# Shaping a nanobody against a pyridoxamine 5'-phosphate oxidase family protein

The surface covered by this nanobody combined strands, loops and short helical stretches, with aromatic and aliphatic side chains lying among polar and charged ones. It belonged to a pyridoxamine 5'-phosphate oxidase family protein from an unclassified Chloroflexota bacterium. All structures and binding changes described here came from computation, and none was observed experimentally.

Target sequence: MLDKLYDQVVACLAAHRTCVISVASPEGGQAALVRYRNRGLEVDCLLPRWSDVVYYLQQDPRVSLVVQEEEGRLRWLRGWGLAQIVSRPDWDGWALGNNAGATLQDLYVVVRVVLRRVDLLDEEQGWGVLGTWERSKADGA

Starting nanobody: QVQLQESGGGLVQAGGSLRLSCAASGSISSNDFMGWYRQAPGKQREFVAISGSRRTYYAGSVKGRFTISRDNAKNTVYLQMNSLEPEDTAVYYCNVIIDLTVYWGQGTQVTVSA

Computed backbone of the complex, before any changes:
Amino acid sequence: MLDKLYDQVVACLAAHRTCVISVASPEGGQAALVRYRNRGLEVDCLLPRWSDVVYYLQQDPRVSLVVQEEEGRLRWLRGWGLAQIVSRPDWDGWALGNNAGATLQDLYVVVRVVLRRVDLLDEEQGWGVLGTWERSKADGA
Amino acid sequence: QVQLQESGGGLVQAGGSLRLSCAASGSISSNDFMGWYRQAPGKQREFVAISGSRRTYYAGSVKGRFTISRDNAKNTVYLQMNSLEPEDTAVYYCNVIIDLTVYWGQGTQVTVSA
């Protein structure tokens, strides 16, 4: 029973390939729409190396993610976690099409977000009916 | 399509200076990235400097010695290289990044003699 909400969150993450990542900065929030891949609640985001999000997450690693259904039913996920730049990413797993003459590592970083809290939201259930997963609660720690 | 023409490379003694230029043809926004990478023989291409709309970025090995600047009216990026060391010897490539596409120049040789 404790695994049901976890499984729903992981299924939502696995069903999509893009998210919005955001980070705080002295100028306000900075956000980007990015590609991602997940393994459970570890979410690897592909970001341009020279982006504001990458710049600010190195100063404060607290980030949030939003994954939204782009077509059909309005169901979405928002999560909070800590980000770090992956030192040796598996670049072969990130296919970006026609990027001739450049390597992915010249243009991108992979940012791993370890989610600590996730709200699952479904517009058809009303705004007051939310599932919330937290790492300590899910493990019974 | 974007085409890039580098100039300014050459032979210089250690401690000397060079200024590289790269003119881009085609439509480039002030929000696009223009920059420099380099490749020494037998090594992977490495980042040197890049200019975005709000910030410039430098590799640690060149920070304080190299300065990137750009003239958006001329679609031109410059690399002022001071206090050159023999380990700066490489082919220097200009690039422009528009969205997820990278355009590269053909490179200009910089050789720093001891």

Residues were numbered sequentially along each chain, without an antibody numbering scheme. Substitutions were always in the binder, and each mutant was compared with the incumbent, the best design up to that point.

## 1. L100V

L100V, in CDR3, brought a large predicted gain. The starting design had no reliable placement on the target, whereas Val100 settled against the target's Leu46 and Tyr108 and formed a backbone hydrogen bond to the latter. Valine is compact and favors an extended backbone, which may have suited these strand residues. This mutant became the incumbent.

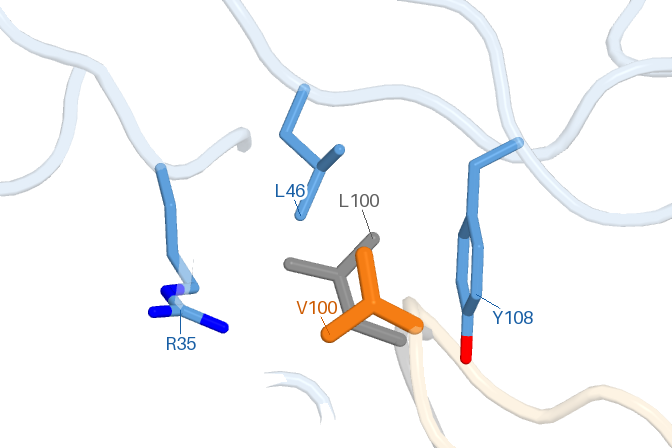
L100V near target Arg35, Leu46 and Tyr108, with the old binder laid onto the new pose (old side chain gray, new orange, target blue). These views use one predicted model apiece and draw its polar contacts as dashes; some don't hold up in repeat predictions, and the text doesn't count them.

## 2. R55I

R55I, in CDR2, was expected to hurt badly. Arg55 had formed a salt bridge with the target's Asp52, rested against its Tyr55 and Tyr56, and hydrogen-bonded to Tyr56. With isoleucine, the binder's position became uncertain. A shorter hydrocarbon side chain could supply neither charge nor hydrogen bonds, a likely reason for the loss. The incumbent stayed.

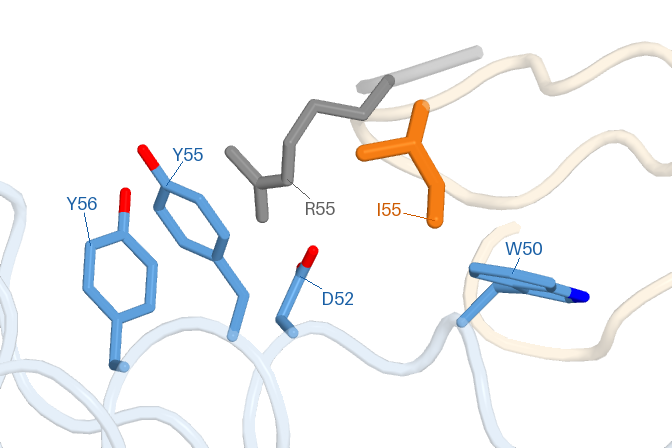
R55I beside target Asp52, Tyr55 and Tyr56.

## 3. D99F

Predicted binding was stronger with D99F, in CDR3. Asp99 had only grazed the target's Pro48, but Phe99 lay across target Thr18, Leu33, Val34 and Arg35. The ring probably helped by covering nonpolar surface that a small carboxylate could not use. This mutant became the incumbent, retaining Val100.

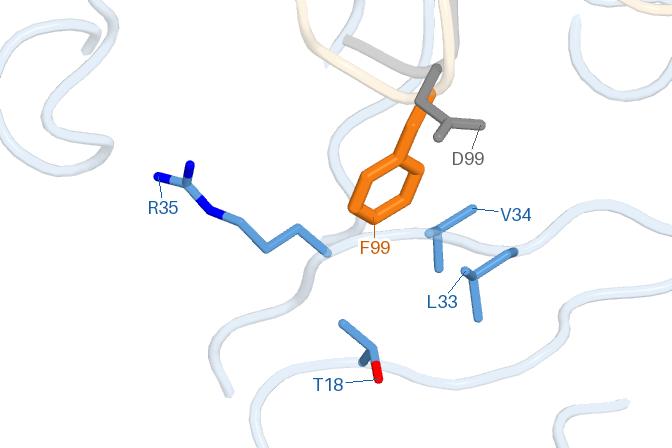
D99F with target Thr18, Leu33, Val34 and Arg35.

## 4. R55Y, Y57F and V102R

The mutant carrying R55Y, Y57F and V102R was expected to be a much weaker binder, and could not be placed reliably. In the incumbent, Arg55 hydrogen-bonded to the target's Tyr55, Tyr57 met its Trp50, and Val102 met its Leu107. Putting a charge beside that leucine may have been costly, but the three effects could not be separated. None was kept.

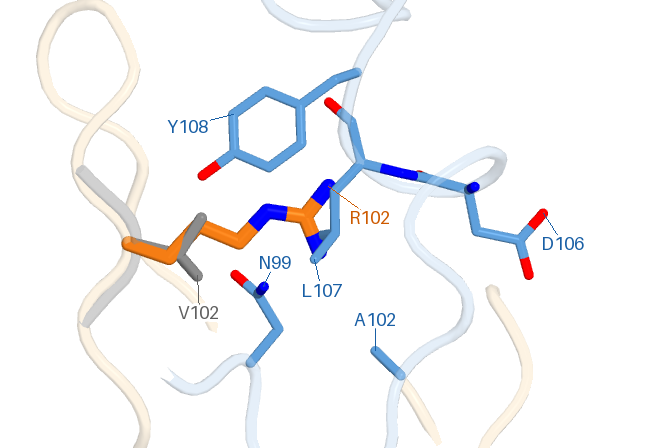
V102R near target Leu107 and Tyr108, with the mutant laid onto the earlier pose.

## 5. R55K, F99L and V102I

Together, R55K, F99L and V102I produced a large predicted loss, leaving no dependable model of the complex. Each preserved charge or hydrophobicity while changing shape. Lysine lacked the flat guanidinium group, leucine lacked the ring that had covered the target's strands, and isoleucine added bulk beside target Leu107. Similar chemistry was apparently insufficient, and the incumbent remained.

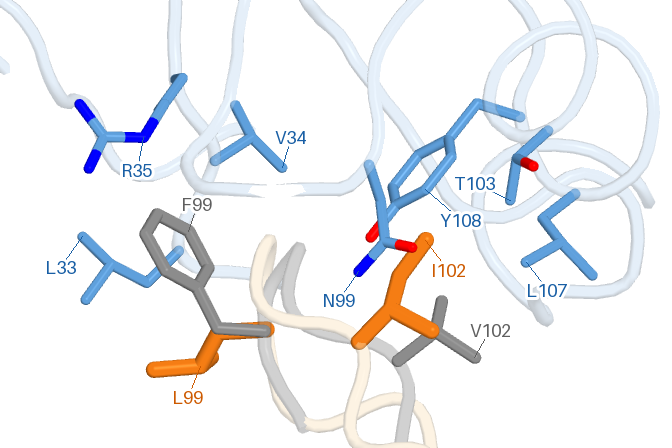
F99L and V102I with target Leu33, Val34, Arg35, Leu107 and Tyr108.

## 6. R54D, I97D and F99Y

The combination of R54D, I97D and F99Y underperformed severely in silico, with no convincing binding arrangement. Arg54 had formed a salt bridge with the target's Glu27, which aspartate would tend to repel. Ile97 had made a nonpolar contact with target Pro48, an unpromising place for a charge. Either could have contributed, as could the new hydroxyl at binder position 99. The mutant was discarded.

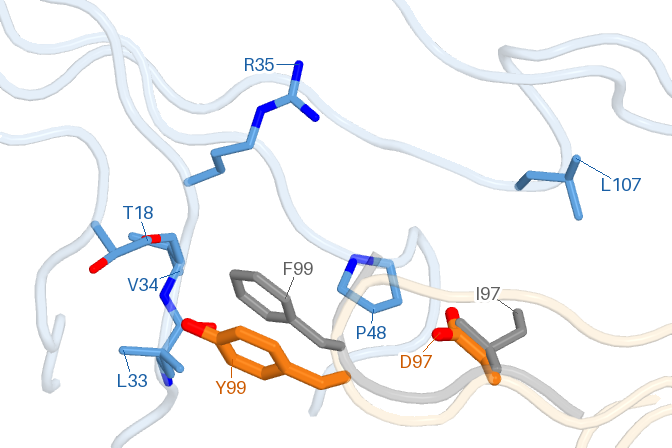
F99Y and I97D near target Leu33, Arg35 and Pro48, with the mutant laid onto the earlier pose.

## 7. F33L, R55S and F99V

Predicted binding was weaker after F33L, R55S and F99V. In CDR1, Phe33 had touched the target's Pro48, Trp50 and Ser51, while leucine reached only Pro48. Ser55 gave up arginine's hold on target Tyr55 and merely brushed target Asp52. On the strands, Val99 kept only target Leu33. The smaller side chains probably covered too little surface, despite an added contact between binder Val100 and target Tyr108. The incumbent stood.

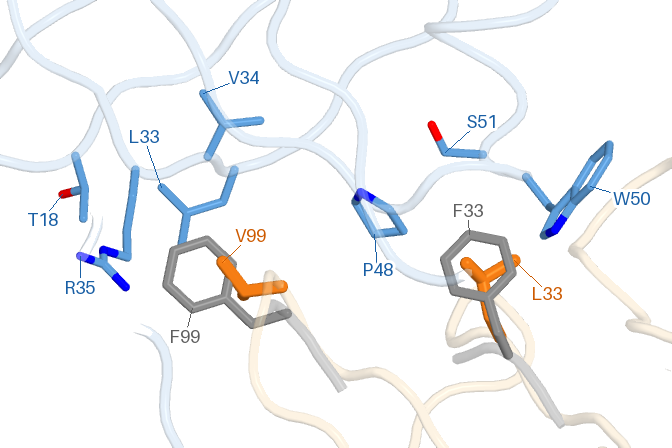
F99V and F33L with target Leu33, Val34, Pro48, Trp50 and Ser51.

## 8. R55K, Y57F and F99W

R55K, Y57F and F99W were jointly expected to hurt greatly, and the binder lost its defined placement. The mutant altered the side chain bonded to target Tyr55, removed a hydroxyl near target Trp50, and enlarged the ring against the target's strands. Which change mattered most was unresolved, and all were dropped.

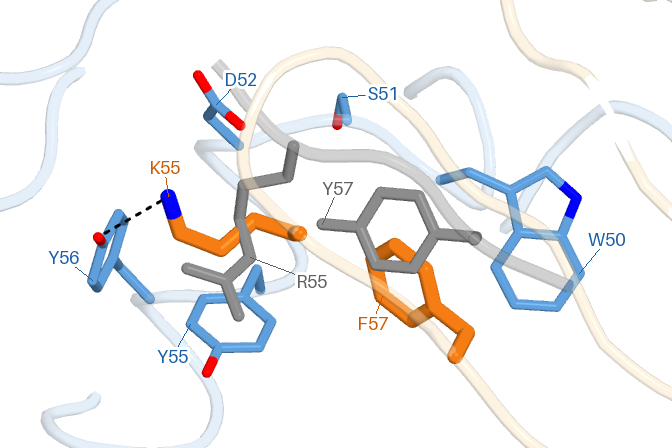
R55K and Y57F near target Trp50, Asp52, Tyr55 and Tyr56.

## 9. I50Y, R54P and F99Y

A large predicted loss followed I50Y, R54P and F99Y. Tyr50 still met the target's Trp50, as isoleucine had, but Pro54 forfeited the salt bridge to target Glu27 and only skimmed target Asp52. Tyr99 retained just target Leu33 from phenylalanine's contacts.

Elsewhere, binder Phe33, Gln44 and Val100 lost contact with target Trp50, Thr103 and Leu46, respectively, although binder Val102 gained target Tyr108. Such scattered changes suggested that the whole nanobody had shifted. The incumbent was retained.

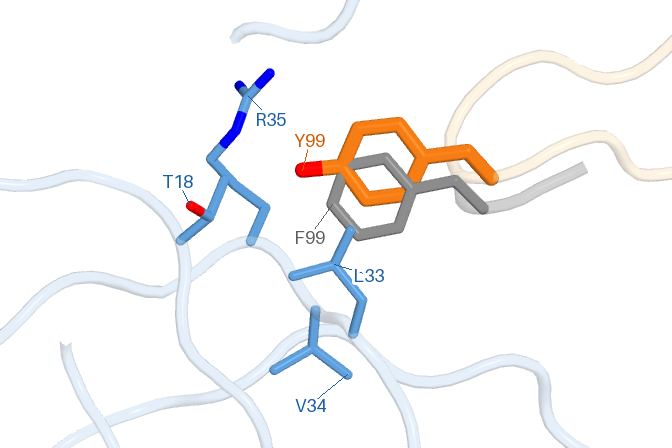
F99Y against target Thr18, Leu33, Val34 and Arg35.

## 10. S53G, R55K and Y57E

With S53G, R55K and Y57E, all in CDR2, predicted binding was far weaker and the complex poorly defined. Ser53 had made only marginal contact with the target's Asp52, but glycine may have loosened the loop. Glutamate replaced a ring beside target Trp50 with a charge, while lysine altered the partner of target Tyr55. No single cause could be assigned, and the incumbent stayed.

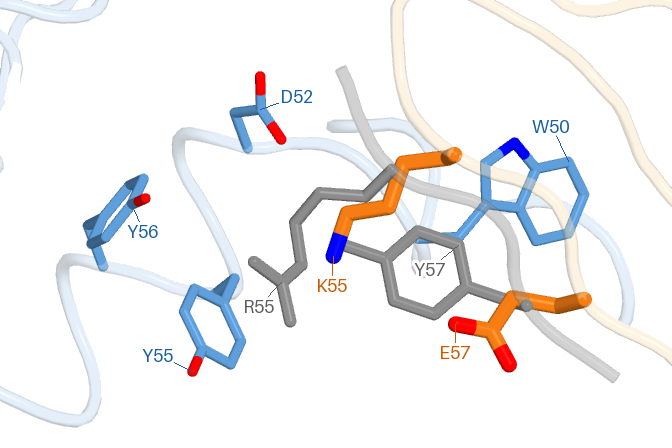
R55K and Y57E beside target Trp50, Asp52, Tyr55 and Tyr56.

## 11. F33M, I50A and R54W

The mutant with F33M, I50A and R54W outperformed the incumbent in silico. Met33 touched the target's Pro48 and Trp50 more lightly than phenylalanine had, and Ala50 still reached Trp50. Trp54 traded the salt bridge for packing against target Glu27, a hydrogen bond to target Gln30 and a backbone hydrogen bond to target Asp52.

The binder's unchanged Tyr57 also gained contact with target Ser51 and hydrogen bonds to the backbone of target Ser51 and Asp52. Trimming positions 33 and 50 may have let CDR2 sit closer, though no substitution could be credited alone. All three passed into the new incumbent.

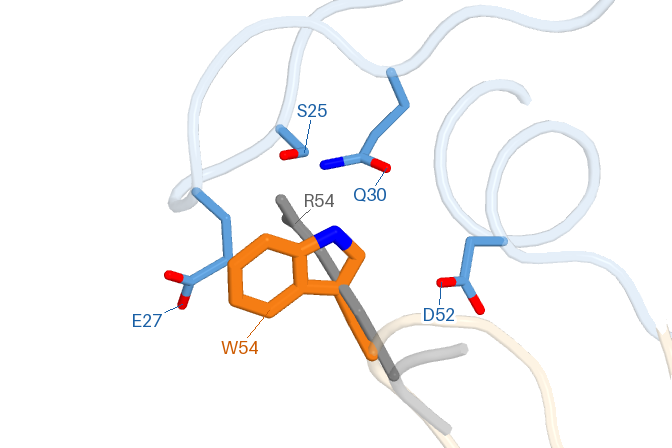
R54W with target Ser25, Glu27, Gln30 and Asp52.

## 12. Y57M

Y57M was expected to give a weaker binder. Tyr57 had nestled against the target's Trp50, Ser51 and Tyr55 and hydrogen-bonded to Ser51 and Asp52, while methionine kept only the Trp50 contact. Binder Trp54 gained packing against target Gln30 but lost its backbone bond to Asp52, and binder Arg55 slipped away from target Asp52 and Tyr56. The tyrosine's ring and hydroxyl thus seemed to steady the whole loop, and it was retained.

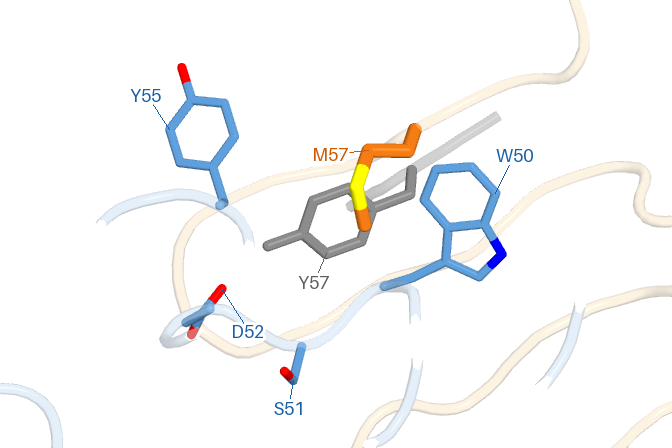
Y57M near target Trp50, Ser51, Asp52 and Tyr55.

## 13. A50L, W54M and R55Y

A50L, W54M and R55Y caused a steep predicted loss, with no trustworthy placement. Leucine restored bulk beside the target's Trp50, methionine lacked an equivalent of tryptophan's hydrogen-bond donor for target Gln30, and tyrosine removed the positive charge near target Asp52. Any of these might have unsettled CDR2. The incumbent remained.

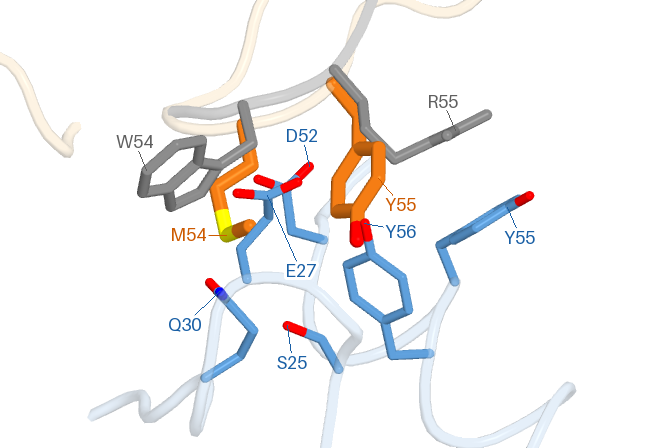
R55Y and W54M near target Glu27, Gln30, Asp52 and Tyr56, with the mutant laid onto the earlier pose.

## 14. G52D, R55K and F99Y

The G52D, R55K and F99Y mutant fell far short in silico and had no well-defined position. The binder's Gly52 had lain at the edge of contact with the target's Asp52, so an aspartate there risked crowding and repulsion. The other substitutions changed side chains resting on target Tyr55 and Tyr56 and on the strands, leaving the cause ambiguous. The mutant was rejected.

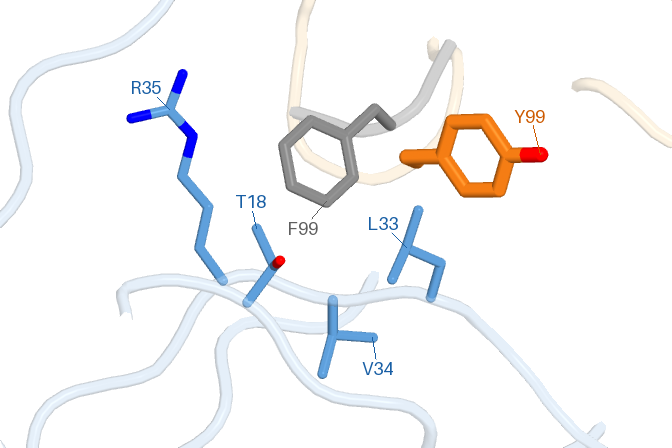
F99Y beside target Thr18, Leu33, Val34 and Arg35.

## 15. Y57Q, V100A and V102I

Y57Q, V100A and V102I were together expected to hurt. Gln57 touched the target's Trp50 and hydrogen-bonded to its backbone, but lost tyrosine's links to target Ser51, Asp52 and Tyr55. Ala100 kept the backbone bond to target Tyr108 while surrendering valine's contacts with target Arg35 and Leu46. Ile102 met target Leu107 and Tyr108 just as valine had, so the other two substitutions were the likelier causes. The incumbent held.

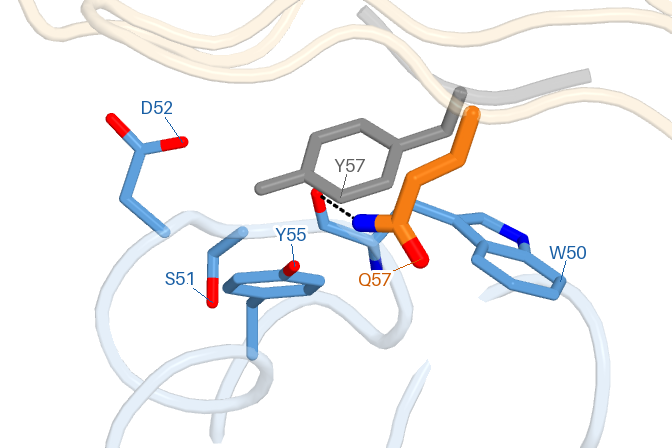
Y57Q with target Trp50, Ser51, Asp52 and Tyr55.

## What the predictions favored

The best design was mutant 11, carrying F33M, I50A, R54W, D99F and L100V. Its interface was modelled with confidence, and its predicted binding far exceeded that of the start.

Final nanobody: QVQLQESGGGLVQAGGSLRLSCAASGSISSNDMMGWYRQAPGKQREFVAASGSWRTYYAGSVKGRFTISRDNAKNTVYLQMNSLEPEDTAVYYCNVIIFVTVYWGQGTQVTVSA

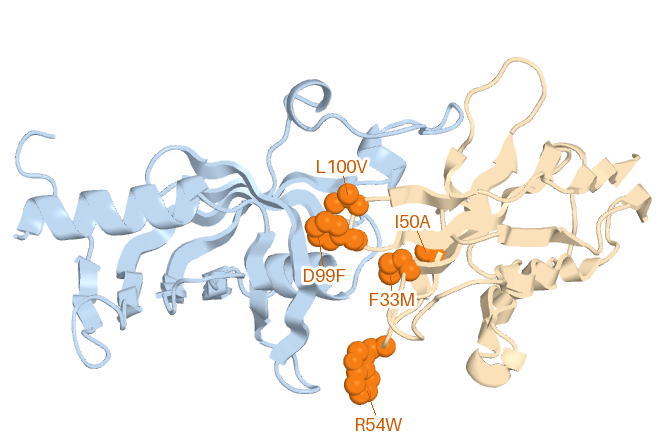
The final complex, with the target pale blue, the binder pale orange and side chains differing from the start as orange spheres.

In CDR3, the predictions favored nonpolar side chains of particular shapes: phenylalanine at 99 across the target's strands, and compact valine at 100 against target Arg35 and Leu46. Binder Ile97 and Val102 covered target Pro48, Leu107 and Tyr108.

In CDR2, they favored long, positively charged arginine at 55 and tyrosine's ring and hydroxyl at 57, both facing the target's Trp50 to Tyr56 stretch. Tryptophan at 54, alanine at 50 and CDR1 methionine at 33 were supported only as a set. The binder's framework contributed too, although it was never varied: Phe47 met target Trp50, while Tyr37, Gln44, Arg45 and Trp104 engaged the target from Asn99 to Leu107.

The clearest changes to avoid were isoleucine at binder position 55 and methionine at 57. Every other replacement of Arg55, Tyr57 or Phe99 also accompanied a predicted loss, as did new charges at 97 or 102 and acidic residues in CDR2, though always alongside other substitutions.